# Side-chain swaps in a nanobody against a leucine-rich repeat protein

Our target was a leucine-rich repeat-containing protein from Peptostreptococcus, possibly just one domain of it: MFVDFECENLKKAIIKNYKEKIDPNFDGVEVTPEMMEKFDLLDLNESDISSLKGIEYAKNLRHLYMAFNSINNIEPLKACQNLEKLDFHGNDVVDIWPLEGLRRLEFLNIANNRITDVMALNDIANIDAINIKGNTIENQLPLRHIRFVKK

The site was a set of strands and neighbouring loops, mixing aromatic and charged side chains. Facing it was a 123-residue nanobody, which started as: QVQLQESGGGLVQPGGSLRLSCAASGFNLNKYIMNWVRQAPGEGREWVSSIVPFIGATYYADSVKGRFTIARDNVKNTLYLLMDSLKSDDTAVYYCARESPSLEKLRGRFDSWGQGTQVTVSS

In silico complex, binder last:
């Protein structure tokens, strides 16, 4: 069974990461759920990605970098419950409610999106550093326990 | 081997300036939260400043805000503390310290220290 990616650029970036980090001799063009489960780190920066469909299979992912893409829907990240470092600065995200329950999050860069509501972060006690610069967030009470806030 | 080597301390008059350096080896500075911590004679350790690479930010204890600047040079893998407008209360041994990954913080905030460099502010 092959993972069905809605965004071809996501698939290409995944294959690039697989060749670089897991199997340099991989010469295929399709991605399996087993391949996705092997990633603990994905670098998807500047990859012209518009959809994260397919990333939900990366269940062991701890570090995810997706800066400077065209992402507006992060719902697939609900399945990535082991995330510790998450960076999607420079995208088009409005709704971060999919981050609720990602209790292992420590470092979060959400700068330069279209976020106005951060209540999803209220109960994520492990967040130690966050960058919210370039959003319009008026109620910052959900961030009051975070040691390092860049705004 | 992770190693941290501080230098640049010395004797300075009140109102003076110093630049501390911390040469790091065995790891990349830009992958870790790095800290300056100081200890005055007979006192506990006091956090001074942090640089947080993931979010691109710097933070300071209230006692040093506006006077101290933390910086790094990733090419030289060196951490700096630029100290201006020094006061007698700044007299201490200054340590650079690597922050533990978050899962290990229950065993201590910092997992590596330098030997320290003495800063003495006196007229």
């Amino acid at each position: 069974m092959f993972v069905d990616f809605e965004c071809e650029n996501l698939k290409k970036a995944i294959i690039k990461n697989y060749k670089e980090k897991i199997d340099p001799n991989f010469d295929g063009v399709e991605v399996t759920p087993e391949m996705m489960e092997k990633f603990d780190l994905l670098d998807l920066n500047e990859s012209d990605i518009s959809s994260l469909k397919g990333i939900e299979y990366a269940k062991n992912l701890r570090h995810l970098y997706m800066a400077f893409n065209s992402i507006n829907n992060i719902e697939p990240l609900k399945a990535c419950q082991n995330l510790e470092k998450l960076d999607f600065h420079g995208n088009d995200v409005v709704d971060i409610w999919p981050l609720e329950g990602l209790r292992r999050l420590e470092f979060l860069n959400i700068a330069n999106n279209r976020i106005t509501d951060v209540m999803a972060l209220n109960d994520i006690a492990n967040i130690d550093a966050i960058n919210i610069k370039g959003n319009t967030i008026e109620n910052q009470l959900p961030l009051r326990h975070i040691r390092f806030v860049k705004k | 081997q992770v190693q941290l080597q501080e230098s640049g301390g010395g004797l300075v008059q009140p109102g003076g300036s110093l630049r501390l350096s911390c040469a790091a080896s065995g790891f990349n500075l830009n992958k870790y939260i790095m800290n300056w911590v100081r200890q005055a004679p007979g006192e506990g350790r006091e956090w001074v400043s942090s640089i947080v690479p993931f979010i691109g930010a710097t933070y300071y204890a209230d006692s040093v805000k506006g006077r101290f600047t933390i910086a790094r040079d990733n090419v030289k893998n060196t951490l700096y503390l630029l100290m201006d407008s020094l006061k007698s209360d700044d007299t201490a041994v200054y340590y650079c310290a690597r922050e533990s990954p978050s899962l290990e913080k229950l065993r201590g905030r910092f997992d590596s220290w330098g030997q320290g460099t003495q800063v003495t502010v006196s007229s």

I'll number residues sequentially along each chain, without an antibody scheme. Every structure and binding effect here came from computation, not experiment.

## E99->Y and R109->F

We began with two swaps in the binder's CDR3 loop. E99 had a salt bridge to target R147 and sat near the like-charged D128, while binder R109 lay close to R147. Per the model, E99->Y with R109->F probably impaired recognition severely. No reliable pose emerged. Losing the bridge may have mattered, but we can't separate the swaps.

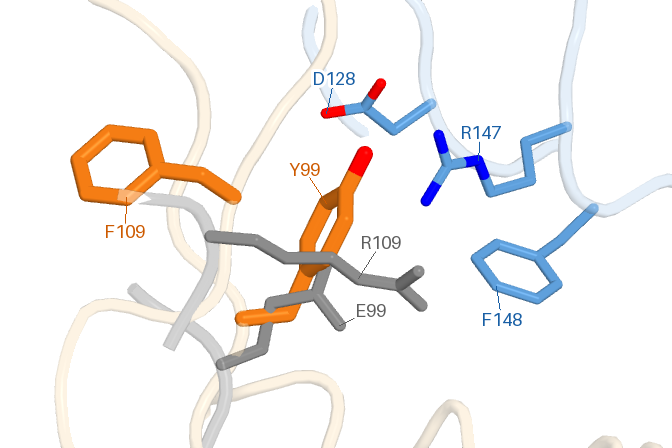
E99->Y and R109->F, with old side chains gray, new ones orange, and target D128, R147 and F148 blue. Each close-up shows one of several predicted models, with close polar atoms joined by dashes; the text follows the consensus of the predictions, so the two can differ.

## I55->H and K105->R

In CDR2, I55 rested against target A129, I130, N131 and F148. In CDR3, K105 paired with target D128, near R147. For predicted binding, I55->H with K105->R was highly detrimental. The variant couldn't be placed with confidence. Perhaps histidine fitted poorly in isoleucine's niche, though it wasn't tried alone.

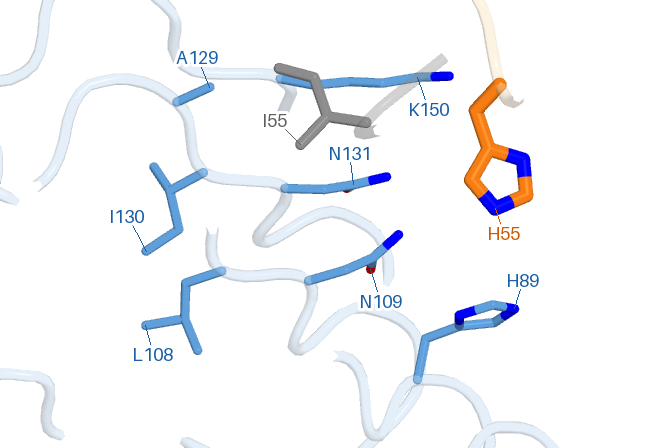
I55->H laid onto the earlier pose, near target A129, I130 and N131.

## V52->I

V52, in CDR2, leaned on target F148. The predicted affinity of the V52->I variant came out behind that of the working design, still our starting sequence. Its pose was uncertain, so crowding by the extra carbon is only a guess.

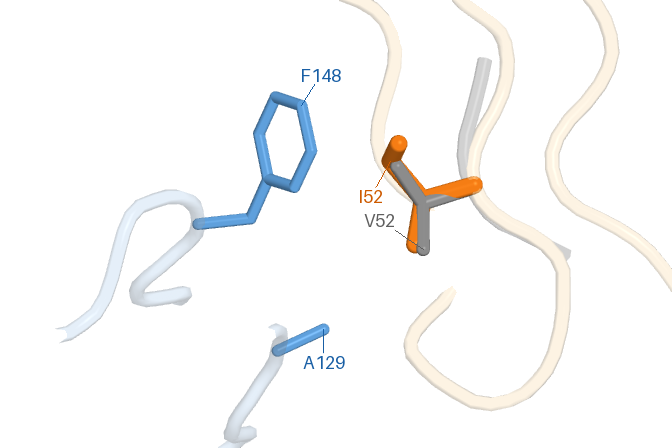
V52->I beside target A129 and F148.

## L103->R and K105->R

In CDR3, L103 grazed target E84 and E106, and K105 had its bridge to D128. With L103->R and K105->R in place, the working design was predicted to be outperformed, and we carried both forward. Yet R103 only brushed E106, and R105 had no lasting contact, so the contacts don't explain the gain.

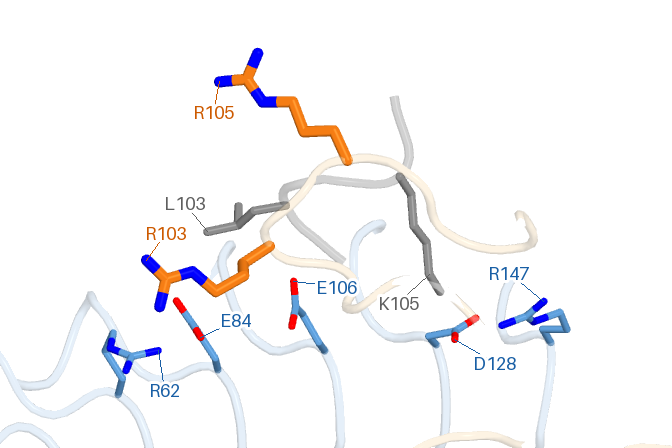
L103->R and K105->R with target R62, E84, E106, D128 and R147.

## R103->Q and R107->P

R103 lightly touched target E106, and its CDR3 neighbour R107 skimmed target D128 and R147. After R103->Q and R107->P, the complex was expected to form far less readily. There was no dependable pose. Proline may have distorted the loop, or the two lost charges may have mattered.

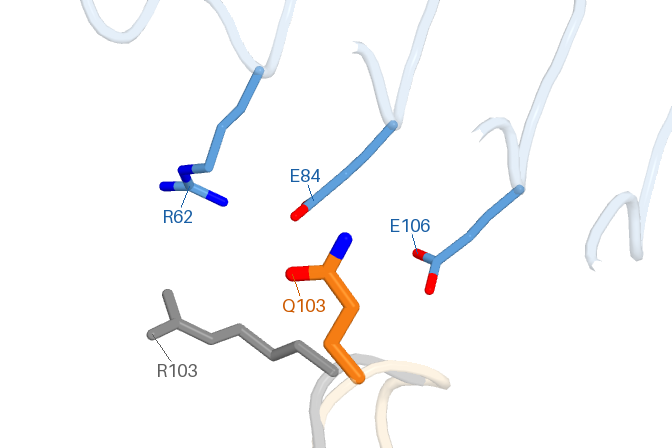
R103->Q laid onto the earlier pose, near target R62, E84 and E106.

## N30->R

N30, in CDR1, had no stable contact with the target. In silico, N30->R lowered affinity sharply. The model found no convincing pose, and the contacts offer no reason why.

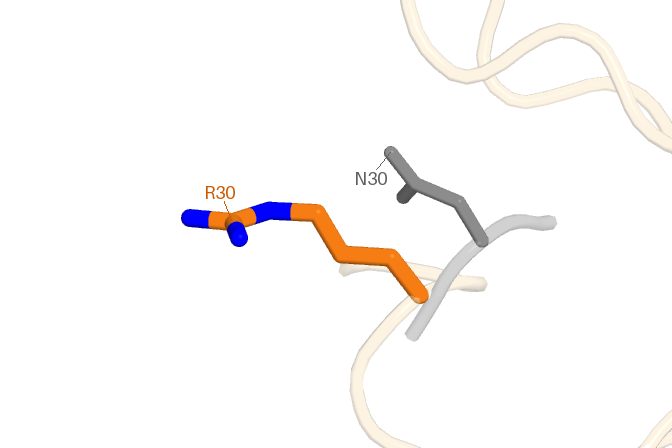
N30->R, with no target residue close enough to draw.

## K31->L

Next door, K31 also lacked a regular partner on the target. Per the model, K31->L probably impaired recognition. The leucine grazed target K85 and F107. Binder F54 gained a backbone hydrogen bond to target N109, while binder I55 lost one to target K150, a trade that doesn't clearly explain the decline.

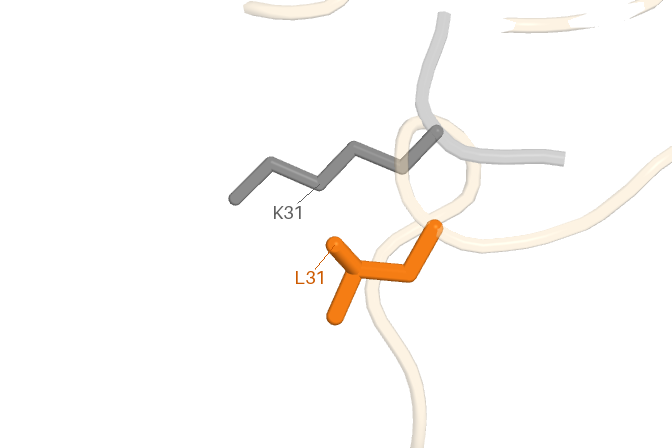
K31->L, with no target residue in drawing range.

## G56->D

G56, in CDR2, made a backbone hydrogen bond to target K150. For predicted binding, G56->D was strongly beneficial, and it joined the working design. Aspartate kept that bond and added a salt bridge to K150. The backbone bonds of F54 and I55 shifted just as in the previous variant, so the new charge pair is the likelier cause.

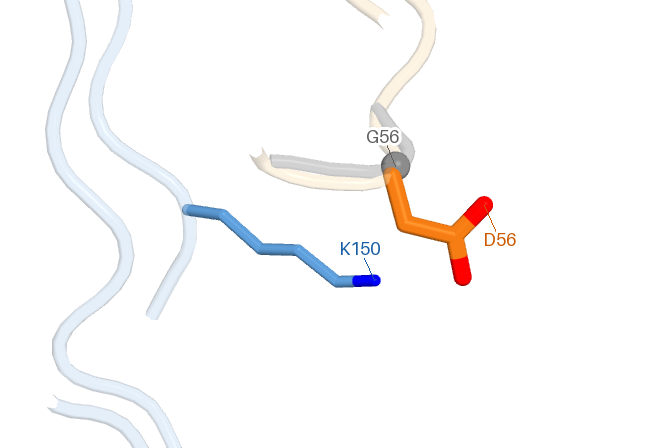
G56->D beside target K150.

## V52->T

Here V52, lying against target F148, became threonine. The variant's computed affinity came out far behind the working design's, with no trustworthy pose. Threonine has nearly valine's shape but trades a methyl for a hydroxyl, which suggests this spot needed a nonpolar surface.

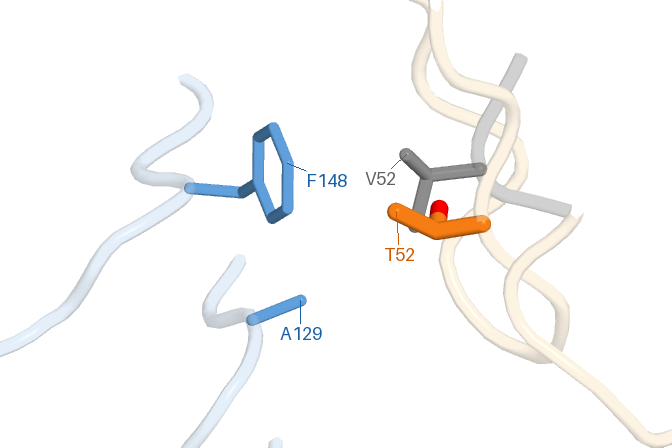
V52->T beside target A129 and F148.

## Y59->F

Y59, in CDR2, lay against target F148 and hydrogen-bonded to the backbone of V149. With Y59->F, the model had the working design outperformed, so we kept the swap. Phenylalanine gave up the hydrogen bond and pressed against both residues. Apparently nonpolar packing was worth more here than the hydroxyl.

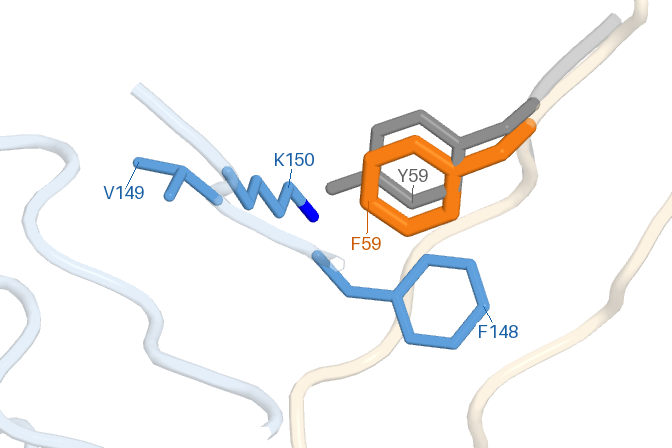
Y59->F with target F148, V149 and K150.

## V52->I, alongside D56 and F59

Binder V52 still touched target F148. When this working design underwent V52->I, its complex was predicted to form less readily. Isoleucine still reached F148, and binder F59 gained contact with target K150. But binder I33 and I55 came off F148, and F54 stopped packing against target N109. The extra bulk probably displaced its neighbours.

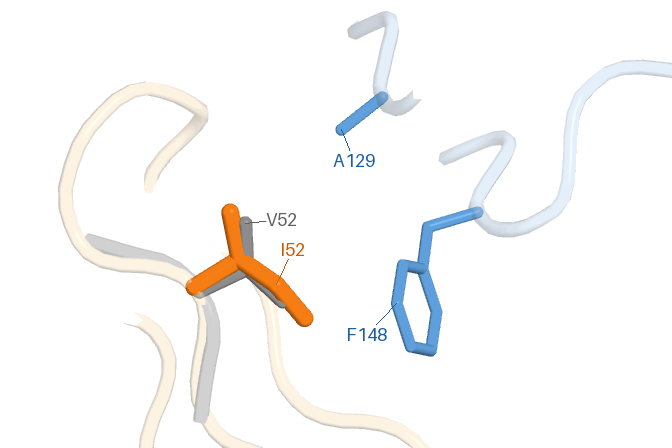
V52->I near target A129 and F148.

## L29->F

L29, in CDR1, made no persistent target contact. In silico, L29->F lowered affinity. Phenylalanine found no partner either, and binder D56 lost its salt bridge to target K150. The larger ring may have acted indirectly, by shifting the binder's loops.

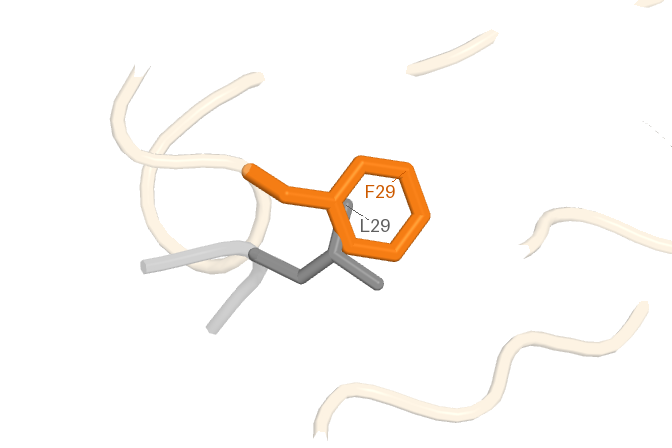
L29->F, with no target residue near enough to show.

## F54->L and D56->G

F54, in CDR2, nestled among target Y65, K85, L86, D87, F107, L108 and N109, with a backbone hydrogen bond to N109. Binder D56 held target K150. Per the model, F54->L with D56->G probably impaired recognition greatly.

Leucine kept the backbone bond but packed only against Y65, K85 and F107, and glycine let go of K150. Both losses plausibly hurt, though only position 56 had been varied alone.

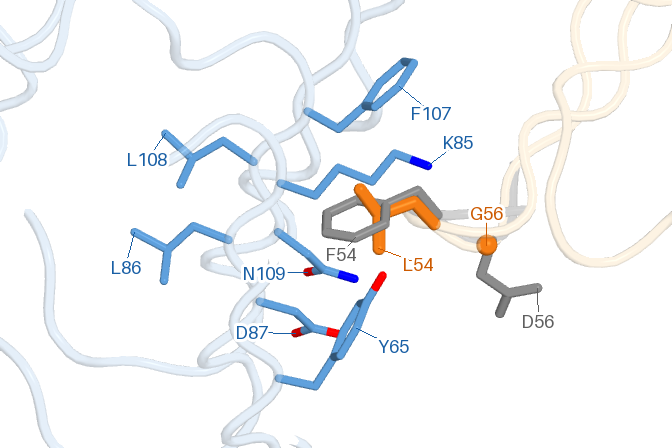
F54->L and D56->G, with target residues including Y65, K85, F107 and N109.

## F59->Q

Binder F59 covered target F148 and V149. For modelled binding, F59->Q was very detrimental. Glutamine still met F148 and hydrogen-bonded to the backbone of target R147, but left V149. Binder F54 also lost its K85 contact and its backbone bond to N109. As with tyrosine, a polar bond seemed a poor substitute for phenylalanine's packing.

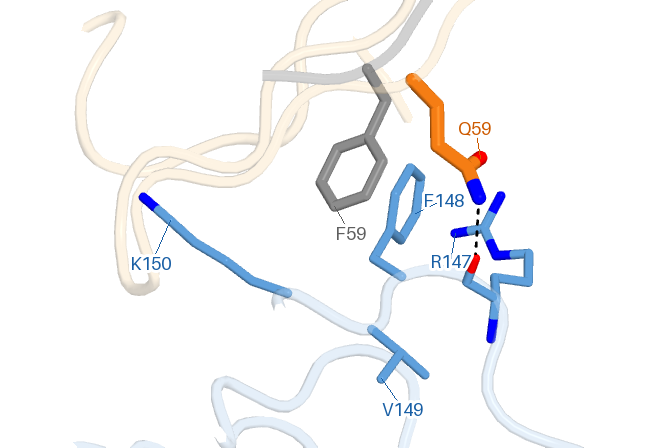
F59->Q with target R147, F148, V149 and K150.

## N30->R, alongside D56 and F59

Binder N30 still had no firm contact with the target. This time the predicted affinity of the N30->R variant came out about even, and we left the swap behind. Arginine engaged nothing steadily. Perhaps the improved CDR2 contacts let the binder tolerate a change that had been costly before.

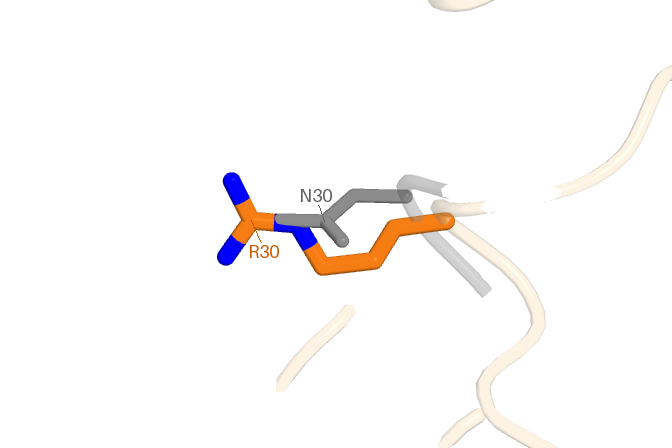
N30->R, with no target residue within drawing distance.

## K31->L, alongside D56 and F59

Binder K31 now brushed target K85. With K31->L, the working design was roughly matched in predicted binding, and it stayed unchanged. Leucine made no sustained contact, and the lysine's glancing one had apparently counted for little.

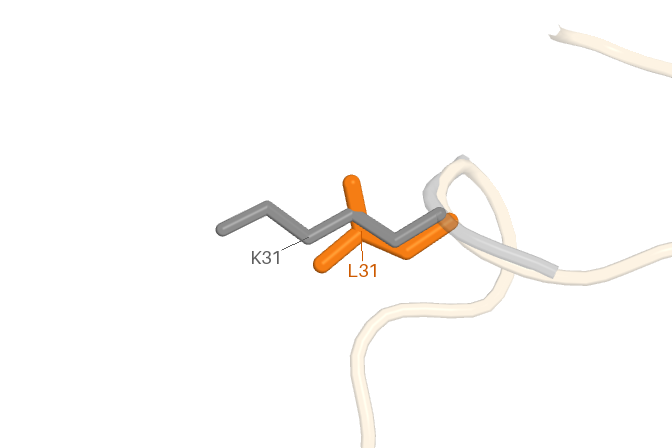
K31->L, with no target residue close enough to appear.

## G108->D

G108, in CDR3, just reached target R147. After G108->D, the complex was expected to form about as readily, and the swap wasn't kept. Aspartate formed no stable contact, so merely putting an acid near an arginine didn't produce a salt bridge.

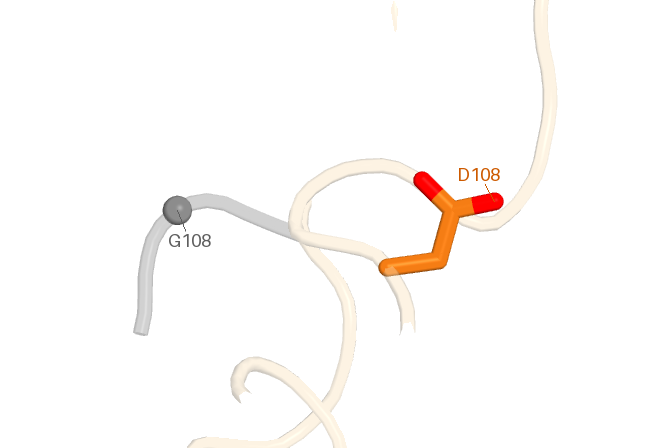
G108->D, with the old binder laid onto the new pose and no target residue near enough to draw.

## I55->L

Binder I55 sat against target A129, I130, N131 and F148, with a backbone hydrogen bond to N131. In silico, I55->L lowered affinity steeply. Leucine touched the same residues, but the backbone bond moved to target K150. Binder F54 lost its contacts with Y65 and L86 and its backbone bond to N109. Moving one branch point probably reseated the loop.

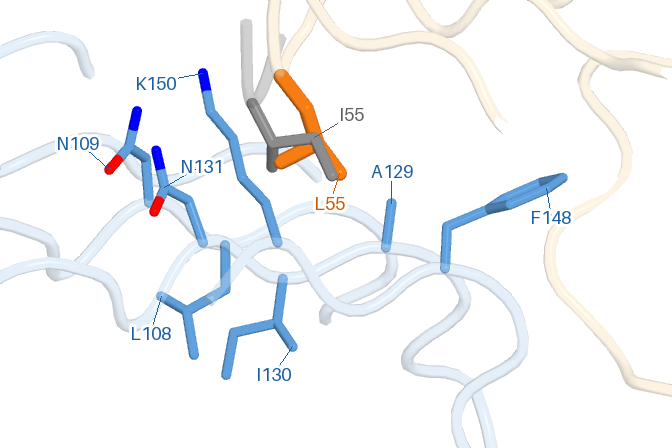
I55->L with target residues including A129, I130, N131, F148 and K150.

## L103->R, K105->R, G56->D and Y59->F together

The best design carried these four swaps and was predicted to bind far better than the start: QVQLQESGGGLVQPGGSLRLSCAASGFNLNKYIMNWVRQAPGEGREWVSSIVPFIDATFYADSVKGRFTIARDNVKNTLYLLMDSLKSDDTAVYYCARESPSRERLRGRFDSWGQGTQVTVSS

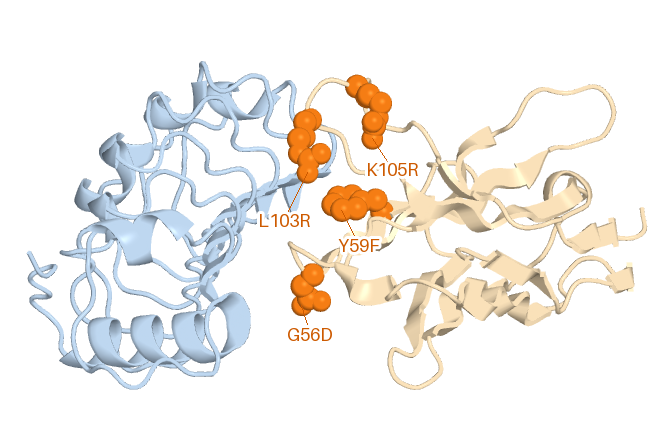
The whole final complex, with the target pale blue, the binder pale orange and the changed side chains as orange spheres.

So what did this target want? In the confidently modelled final interface, CDR2 did most of the packing. Binder S50, V52, I55 and F59, joined by I33 from CDR1, surrounded target F148, while F54 spread across the strands around target F107. CDR3 supplied salt bridges from E99, R103 and R107 to target R147, E84 and D128, respectively, although none was tested alone and R103 also sat near the like-charged target R62.

The predictions favored valine at 52, isoleucine at 55, an acid at 56 facing target K150, and a plain aromatic ring at 59. More tentatively, they favored keeping phenylalanine at 54 and the charged CDR3 residues. They offered no reward for the CDR1 swaps tried, and they argued against extra bulk or polarity at 52, a polar side chain at 59, and even a change as modest as leucine at 55.